Client: The target is the bacterial toxin RelE: MYELILSPDAEKALSKLQRSDRKLFKQIASAIDQLAGDPFLGKPLVENLKGFHSYRVRDYRILYEIENKFLRVLILQIQHRKEVYR

The starting nanobody, numbered sequentially, is: QVQLQESGGGLVQAGGSLRLSCAASGSTFRFNSAGWYRQAPGKEREQVAGIYFRSIIEYADSVKGRFTISRDNDTVYLQMNSLKPEDTAVYYCAAVRGRISAPINGYDYWGQGTQVTVSS

Here is the predicted structure of the unmutated complex.
């Protein structure tokens, strides 16, 4: 089981979801917990995002980094797919 | 091994306040999510409040505006104001170490409960 760390941006996104769409919040929270159990479930990213991973939940993406040496998963962003252009 | 222990329960007059605390007995204990549940006689246990990770907070409709969940390192609190007789119940603390999806996947650790009795 990897240790979970949420960035301030990721925590804000989850808090907003909890208030606006509790069902989606639960789905994304469950996905984050699955990543703590097996962080290699997401897709590794390439080019300018090499070293990061992405995991899809409905119309959202969870952007995260695996610090395998320290057994940590850093949840960096949780964004609607249309907003993840960069 | 890890046992959560509630404190701060008791008898209080309607309109009064109580502050519940919950801490792990034994060694150091870190949790990602915690919550407070209550169970009145003859009723099912219900979630009163949850705090997910550090600041993602949820309340049951019946206690919004009156109860406040908070945390400090590895201690979780429930401030209960404007208490009503229908708040009478055994209050349980619950926590999970490595997850934040406790509302879906449940909690791994539970306290023994503390009685809160609100008299009219």
């Amino acid at each position: 089981m990897y240790e979970l760390i949420l960035s301030p941006d990721a925590e804000k996104a989850l808090s907003k979801l909890q208030r606006s769409d509790r069902k989606l919040f639960k789905q994304i929270a469950s996905a984050i917990d699955q990543l703590a159990g097996d962080p290699f479930l997401g897709k590794p990213l390439v080019e300018n995002l090499k070293g990061f991973h992405s995991y899809r939940v409905r119309d959202y993406r969870i952007l995260y980094e695996i610090e395998n040496k320290f057994l940590r998963v850093l949840i960096l962003q949780i964004q609607h797919r249309k907003e993840v252009y960069r | 091994q890890v046992q959560l222990q509630e404190s701060g329960g008791g008898l209080v007059q309607a309109g009064g306040s109580l502050r519940l605390s919950c801490a792990a007995s034994g060694s150091t204990f870190r949790f990602n999510s915690a919550g407070w549940y209550r169970q009145a006689p003859g009723k099912e246990r219900e979630q009163v409040a949850g705090i997910y990770f550090r600041s993602i907070i949820e309340y049951a409709d019946s206690v919004k505006g009156r109860f406040t969940i908070s945390r400090d390192n590895d201690t979780v609190y429930l401030q209960m104001n404007s208490l009503k007789p229908e708040d009478t119940a055994v209050y349980y603390c619950a926590a999970v170490r490595g997850r934040i999806s406790a509302p879906i996947n449940g909690y791994d650790y539970w306290g023994q409960g503390t009685q809160v009795t609100v008299s009219s």

Consultant: All structures and binding outcomes here are computational predictions, and none has been measured.

Client: What does p.Asn32Leu do in the nanobody's CDR1?

Consultant: Asn32 has no dependable contacts, since the starting design cannot be placed reliably on RelE. The change is disfavored by the calculation. Placement stays uncertain, so contacts offer no explanation.

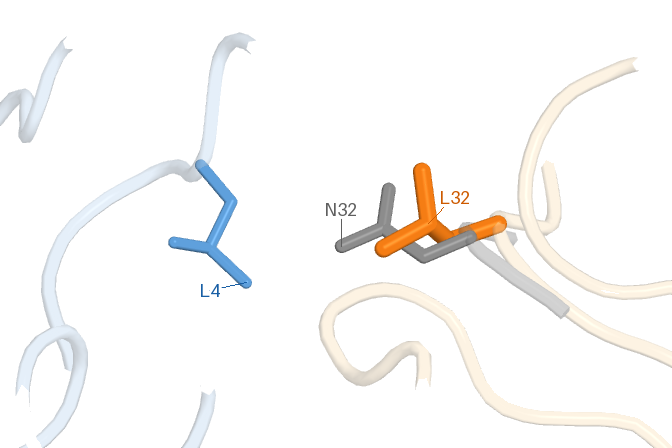
The change p.Asn32Leu near target Leu4, with the old side chain gray, the new one orange and target residues blue. In every panel, a dashed line is a polar contact in that particular model; some don't hold up in repeat predictions, and the text doesn't count them.

Client: And p.Ser101Ala/p.Ala102Pro in CDR3?

Consultant: Neither original residue has a known partner. By the model, this design is far more likely to bind, and it becomes the best design so far. Ala101 rests against the target's Phe25, while Pro102 makes no lasting contact. Proline may stiffen the loop, but neither change can be credited separately.

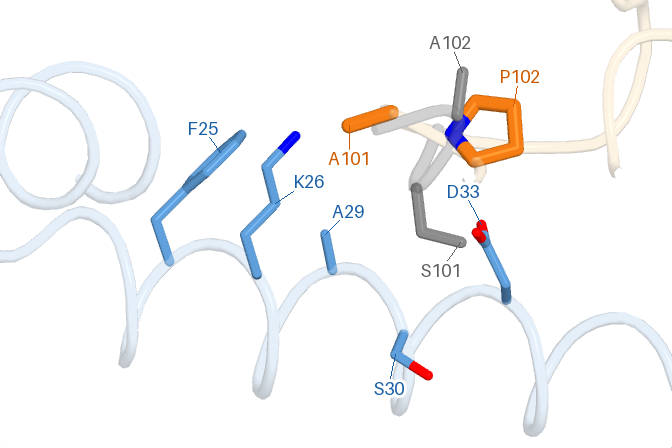
The changes p.Ser101Ala/p.Ala102Pro, with target Phe25, Lys26, Ala29, Ser30 and Asp33.

Client: Keeping that pair, what about p.Ile56Thr in CDR2?

Consultant: Ile56 lies against the target's helical residues Glu11, Leu14, Ser15 and Phe25. The calculation strongly disfavors threonine, and no clear binding mode remains. A smaller, more polar side chain probably covers Leu14 and Phe25 poorly.

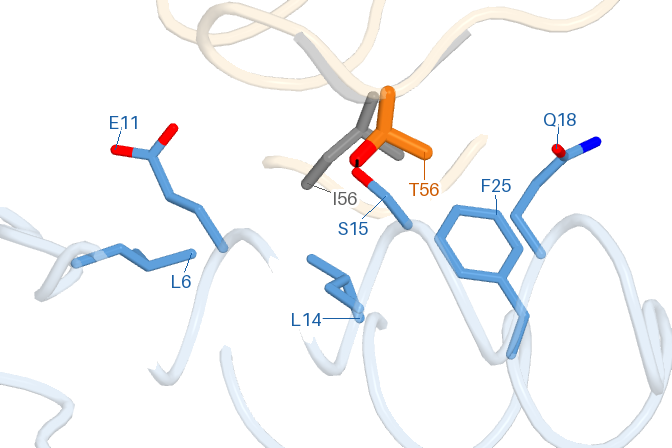
The change p.Ile56Thr, with target Glu11, Leu14, Ser15 and Phe25.

Client: How does p.Tyr52Trp/p.Arg54Lys fare in the same loop?

Consultant: Tyr52 leans on the target's Phe25, and the backbone of Arg54 hydrogen-bonds to its Glu11. The model rates this design much less likely to bind and cannot position it reliably. Tryptophan may be too bulky, though either change could be responsible.

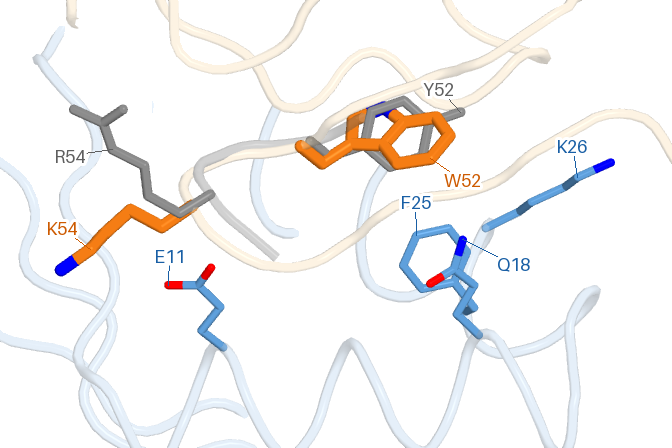
The changes p.Tyr52Trp/p.Arg54Lys, with target Glu11, Gln18, Phe25 and Lys26.

Client: What about p.Arg54Ser alone?

Consultant: Arg54 holds the target's Glu11 only through its backbone. Serine is favored by the calculation and is carried forward. It keeps that bond and adds a side-chain hydrogen bond to Glu11, suggesting that a short hydroxyl serves better here than a long, positive side chain.

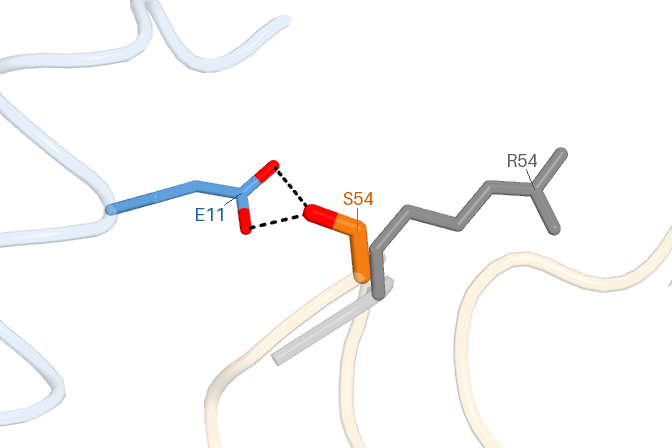
The change p.Arg54Ser beside target Glu11.

Client: And p.Glu58Asp, also in CDR2?

Consultant: Glu58 touches the target's Gln18 and forms a salt bridge with its Lys26. The design is less likely to bind, by the model, so Glu58 stays. Aspartate keeps those contacts, hydrogen-bonds to Gln18 and gains a salt bridge with target Arg22. However, the nanobody's Asp61 loses its own bridge to Arg22, which may offset the gain.

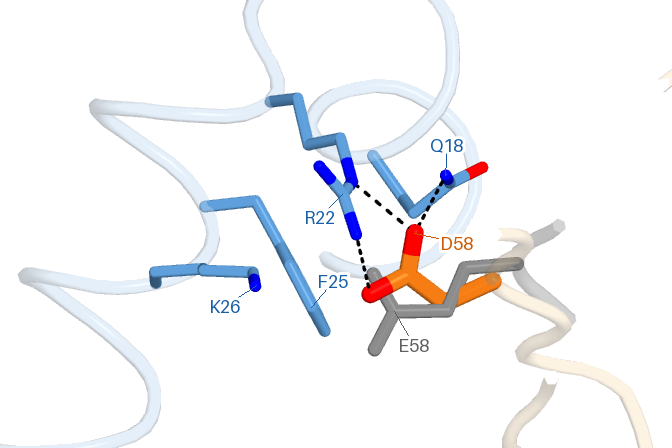
The change p.Glu58Asp, with target Gln18, Arg22, Phe25 and Lys26.

Client: What happens with p.Phe53Asp?

Consultant: This CDR2 phenylalanine covers Leu4 and Leu6 on a target strand. Its replacement is heavily disfavored by the calculation, leaving no trustworthy placement. Trading an aromatic ring for a charge against two leucines probably sacrifices hydrophobic packing.

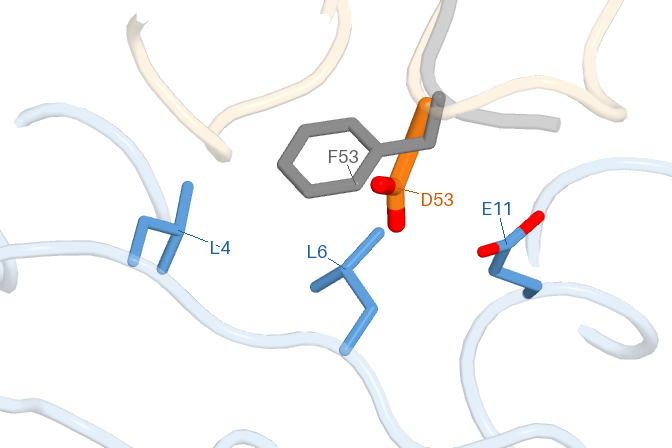
The change p.Phe53Asp overlaid on the earlier design's pose, with target Leu4, Leu6 and Glu11.

Client: And p.Ser55Asp, two residues along?

Consultant: Ser55 hydrogen-bonds to the target's Glu11 and Ser15 through its backbone, and to Glu11 through its hydroxyl. The model makes binding less likely. Asp55 only grazes those residues, plausibly because its negative charge and that of Glu11 repel each other.

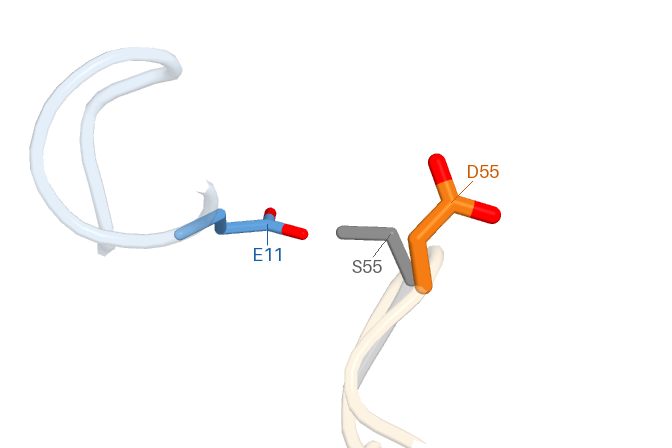
The change p.Ser55Asp beside target Glu11.

Client: What does p.Arg99Phe do in CDR3?

Consultant: Arg99 lies against the target's Asp33. The calculation disfavors this change. Phenylalanine still touches Asp33 and also reaches target Met1, but a positive side chain may suit that acidic neighbor better, even without a salt bridge.

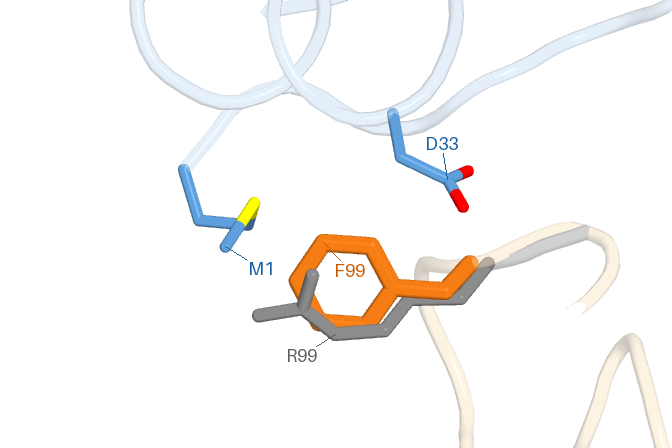
The change p.Arg99Phe, with target Met1 and Asp33.

Client: How about p.Ile56Leu?

Consultant: In the best design so far, Ile56 contacts the target's Glu11, Leu14 and Phe25. With leucine, binding is far less likely by the model, and the placement becomes uncertain. Leucine is just as large and similarly hydrophobic, so isoleucine's particular shape seems to matter.

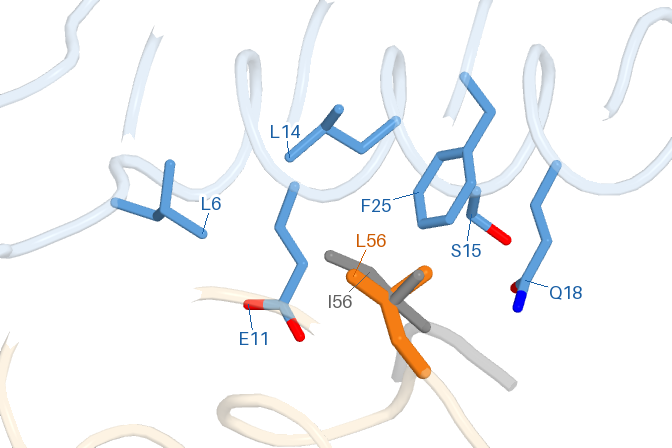
The change p.Ile56Leu, with target Glu11, Leu14, Ser15 and Phe25.

Client: And p.Glu58Asp/p.Ile100His together?

Consultant: Glu58 meets the target's Gln18 and Lys26. Ile100, in CDR3, nestles among target Leu4, Leu6, Ala29 and Ile32, with its backbone hydrogen-bonded to Asp33. The pair is strongly disfavored by the calculation, and no reliable complex emerges. Asp58 alone costs less, so the extra damage probably comes from putting polar histidine into a hydrophobic patch.

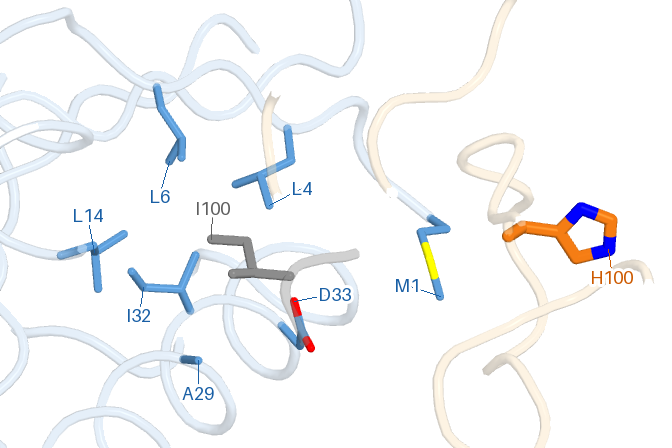
The change p.Ile100His overlaid on the earlier design's pose, with target Leu4, Leu6, Ala29, Ile32 and Asp33.

Client: What about p.Asn32Gly in CDR1?

Consultant: Asn32 now just brushes the target's Leu4. The model finds this design much less likely to bind, with no settled position on RelE. So faint a contact does not explain that, though asparagine may support the nanobody's loop structure.

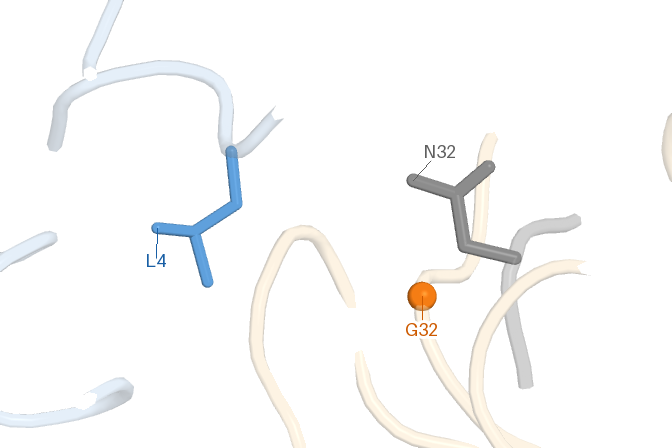
The change p.Asn32Gly near target Leu4.

Client: How does p.Pro103Asp do in CDR3?

Consultant: Pro103 has no consistent partner on the target. The calculation favors aspartate, making this the best design so far. Asp103 itself only skims target Lys26 and Ser30. However, the backbone of Ala101 now hydrogen-bonds to target Asp33, and Pro102 settles against Lys26 with a backbone hydrogen bond. Ile100 loses touch with target Leu4, and Ala101 with Phe25. The benefit probably comes from the loop reseating along the helix.

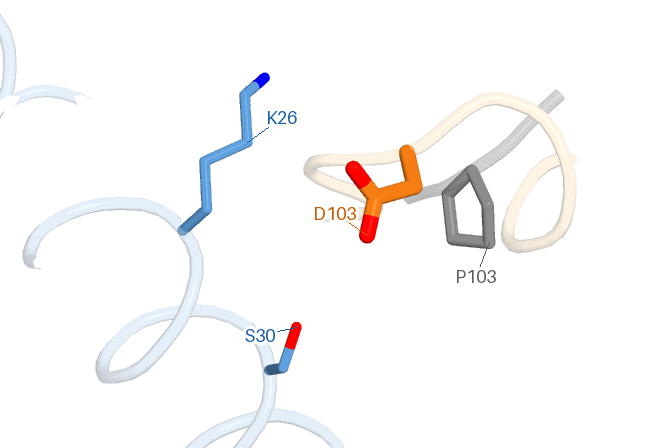
The change p.Pro103Asp, with target Lys26 and Ser30.

Client: With Asp103 in place, what about p.Ile56His?

Consultant: Ile56 still sits against the target's Glu11, Leu14 and Phe25. Histidine is sharply disfavored by the calculation and leaves the binding mode unresolved. As with threonine and leucine, it apparently cannot reproduce isoleucine's fit.

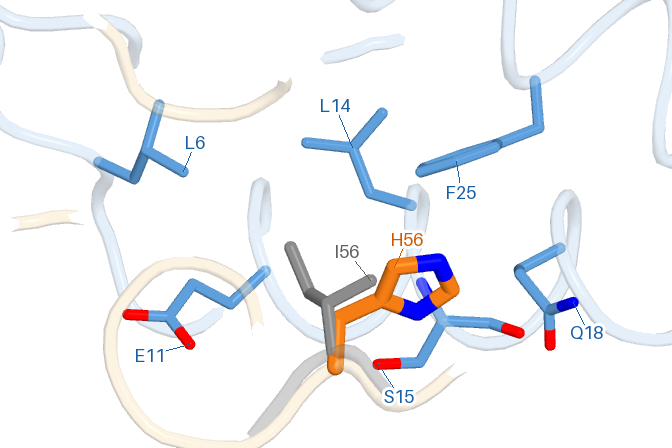
The change p.Ile56His overlaid on the earlier design's pose, with target Glu11, Leu14, Ser15 and Phe25.

Client: And p.Glu58Asp on this background?

Consultant: Glu58 again touches the target's Gln18 and pairs with its Lys26. This design is more likely to bind, by the model, and the change is kept. Asp58 hydrogen-bonds to Gln18, forms salt bridges with Arg22 and Lys26, and also contacts target Phe25. The nanobody's framework Gln47 gains hydrogen bonds to Arg22 and Lys26, and its Tyr59 backbone gains one to Arg22. Only Asp103 distinguishes this from the earlier design with p.Glu58Asp alone, so the reseated CDR3 may allow this wider network.

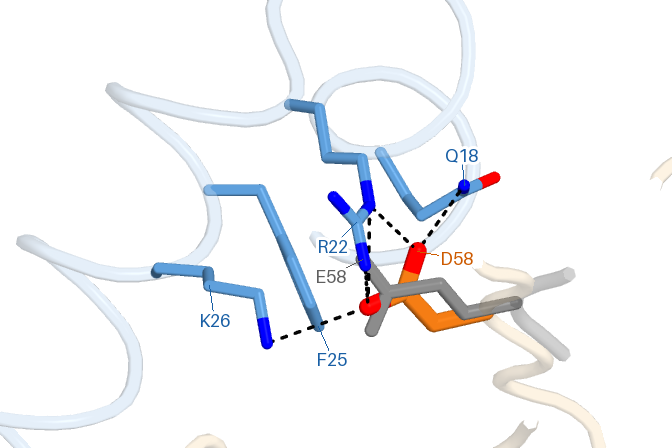
The change p.Glu58Asp, with target Gln18, Arg22, Phe25 and Lys26.

Client: What does p.Tyr59Glu do next door?

Consultant: Tyr59 reaches the target's Arg22 through a backbone hydrogen bond. The calculation shows no real preference, so tyrosine stays. Glu59 makes the same bond, suggesting the side chain matters little, although the nanobody's Ser55 loses its backbone bond to target Ser15.

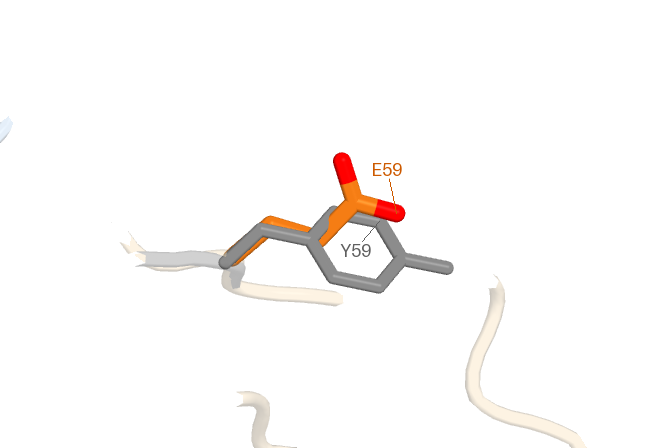
The change p.Tyr59Glu, with no target residue close enough to be drawn.

Client: Which design is best overall?

Consultant: The one carrying p.Arg54Ser/p.Glu58Asp/p.Ser101Ala/p.Ala102Pro/p.Pro103Asp. By the model, it is far more likely to bind than the starting nanobody, and its interface is predicted with confidence. Its sequence is: QVQLQESGGGLVQAGGSLRLSCAASGSTFRFNSAGWYRQAPGKEREQVAGIYFSSIIDYADSVKGRFTISRDNDTVYLQMNSLKPEDTAVYYCAAVRGRIAPDINGYDYWGQGTQVTVSS

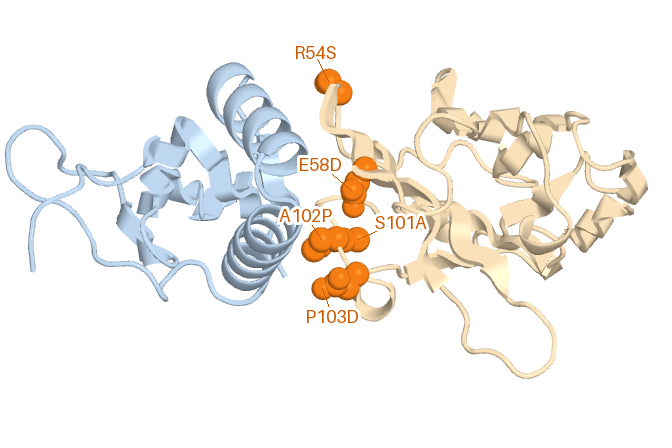
The whole final complex, with RelE pale blue, the nanobody pale orange and side chains that differ from the start as orange spheres.

Client: So what does RelE want from a binder?

Consultant: The predictions favor well-fitted hydrophobic side chains from CDR2 and CDR3. The nanobody's Phe53 covers target Leu4 and Leu6, its Ile56 and Tyr52 share target Phe25, and its Ile100 meets target Leu6, Ala29 and Ile32.

Around these, they favor serines at nanobody positions 54 and 55 to hydrogen-bond with target Glu11. Aspartate at 58 suits target Arg22 and Lys26, but is favored only with Asp103 present. The nanobody's Ala101 and Pro102 make backbone hydrogen bonds to the target's helix. Its Arg97 and Gly98, never varied, hold the target's strand at Glu3 and Leu4.

The predictions argue against polar replacements for the nanobody's Phe53 or Ile100, a negative charge at 55, phenylalanine at 99, and leucine or glycine for Asn32. They also favor leaving Ile56 alone, since even leucine is a poor substitute there.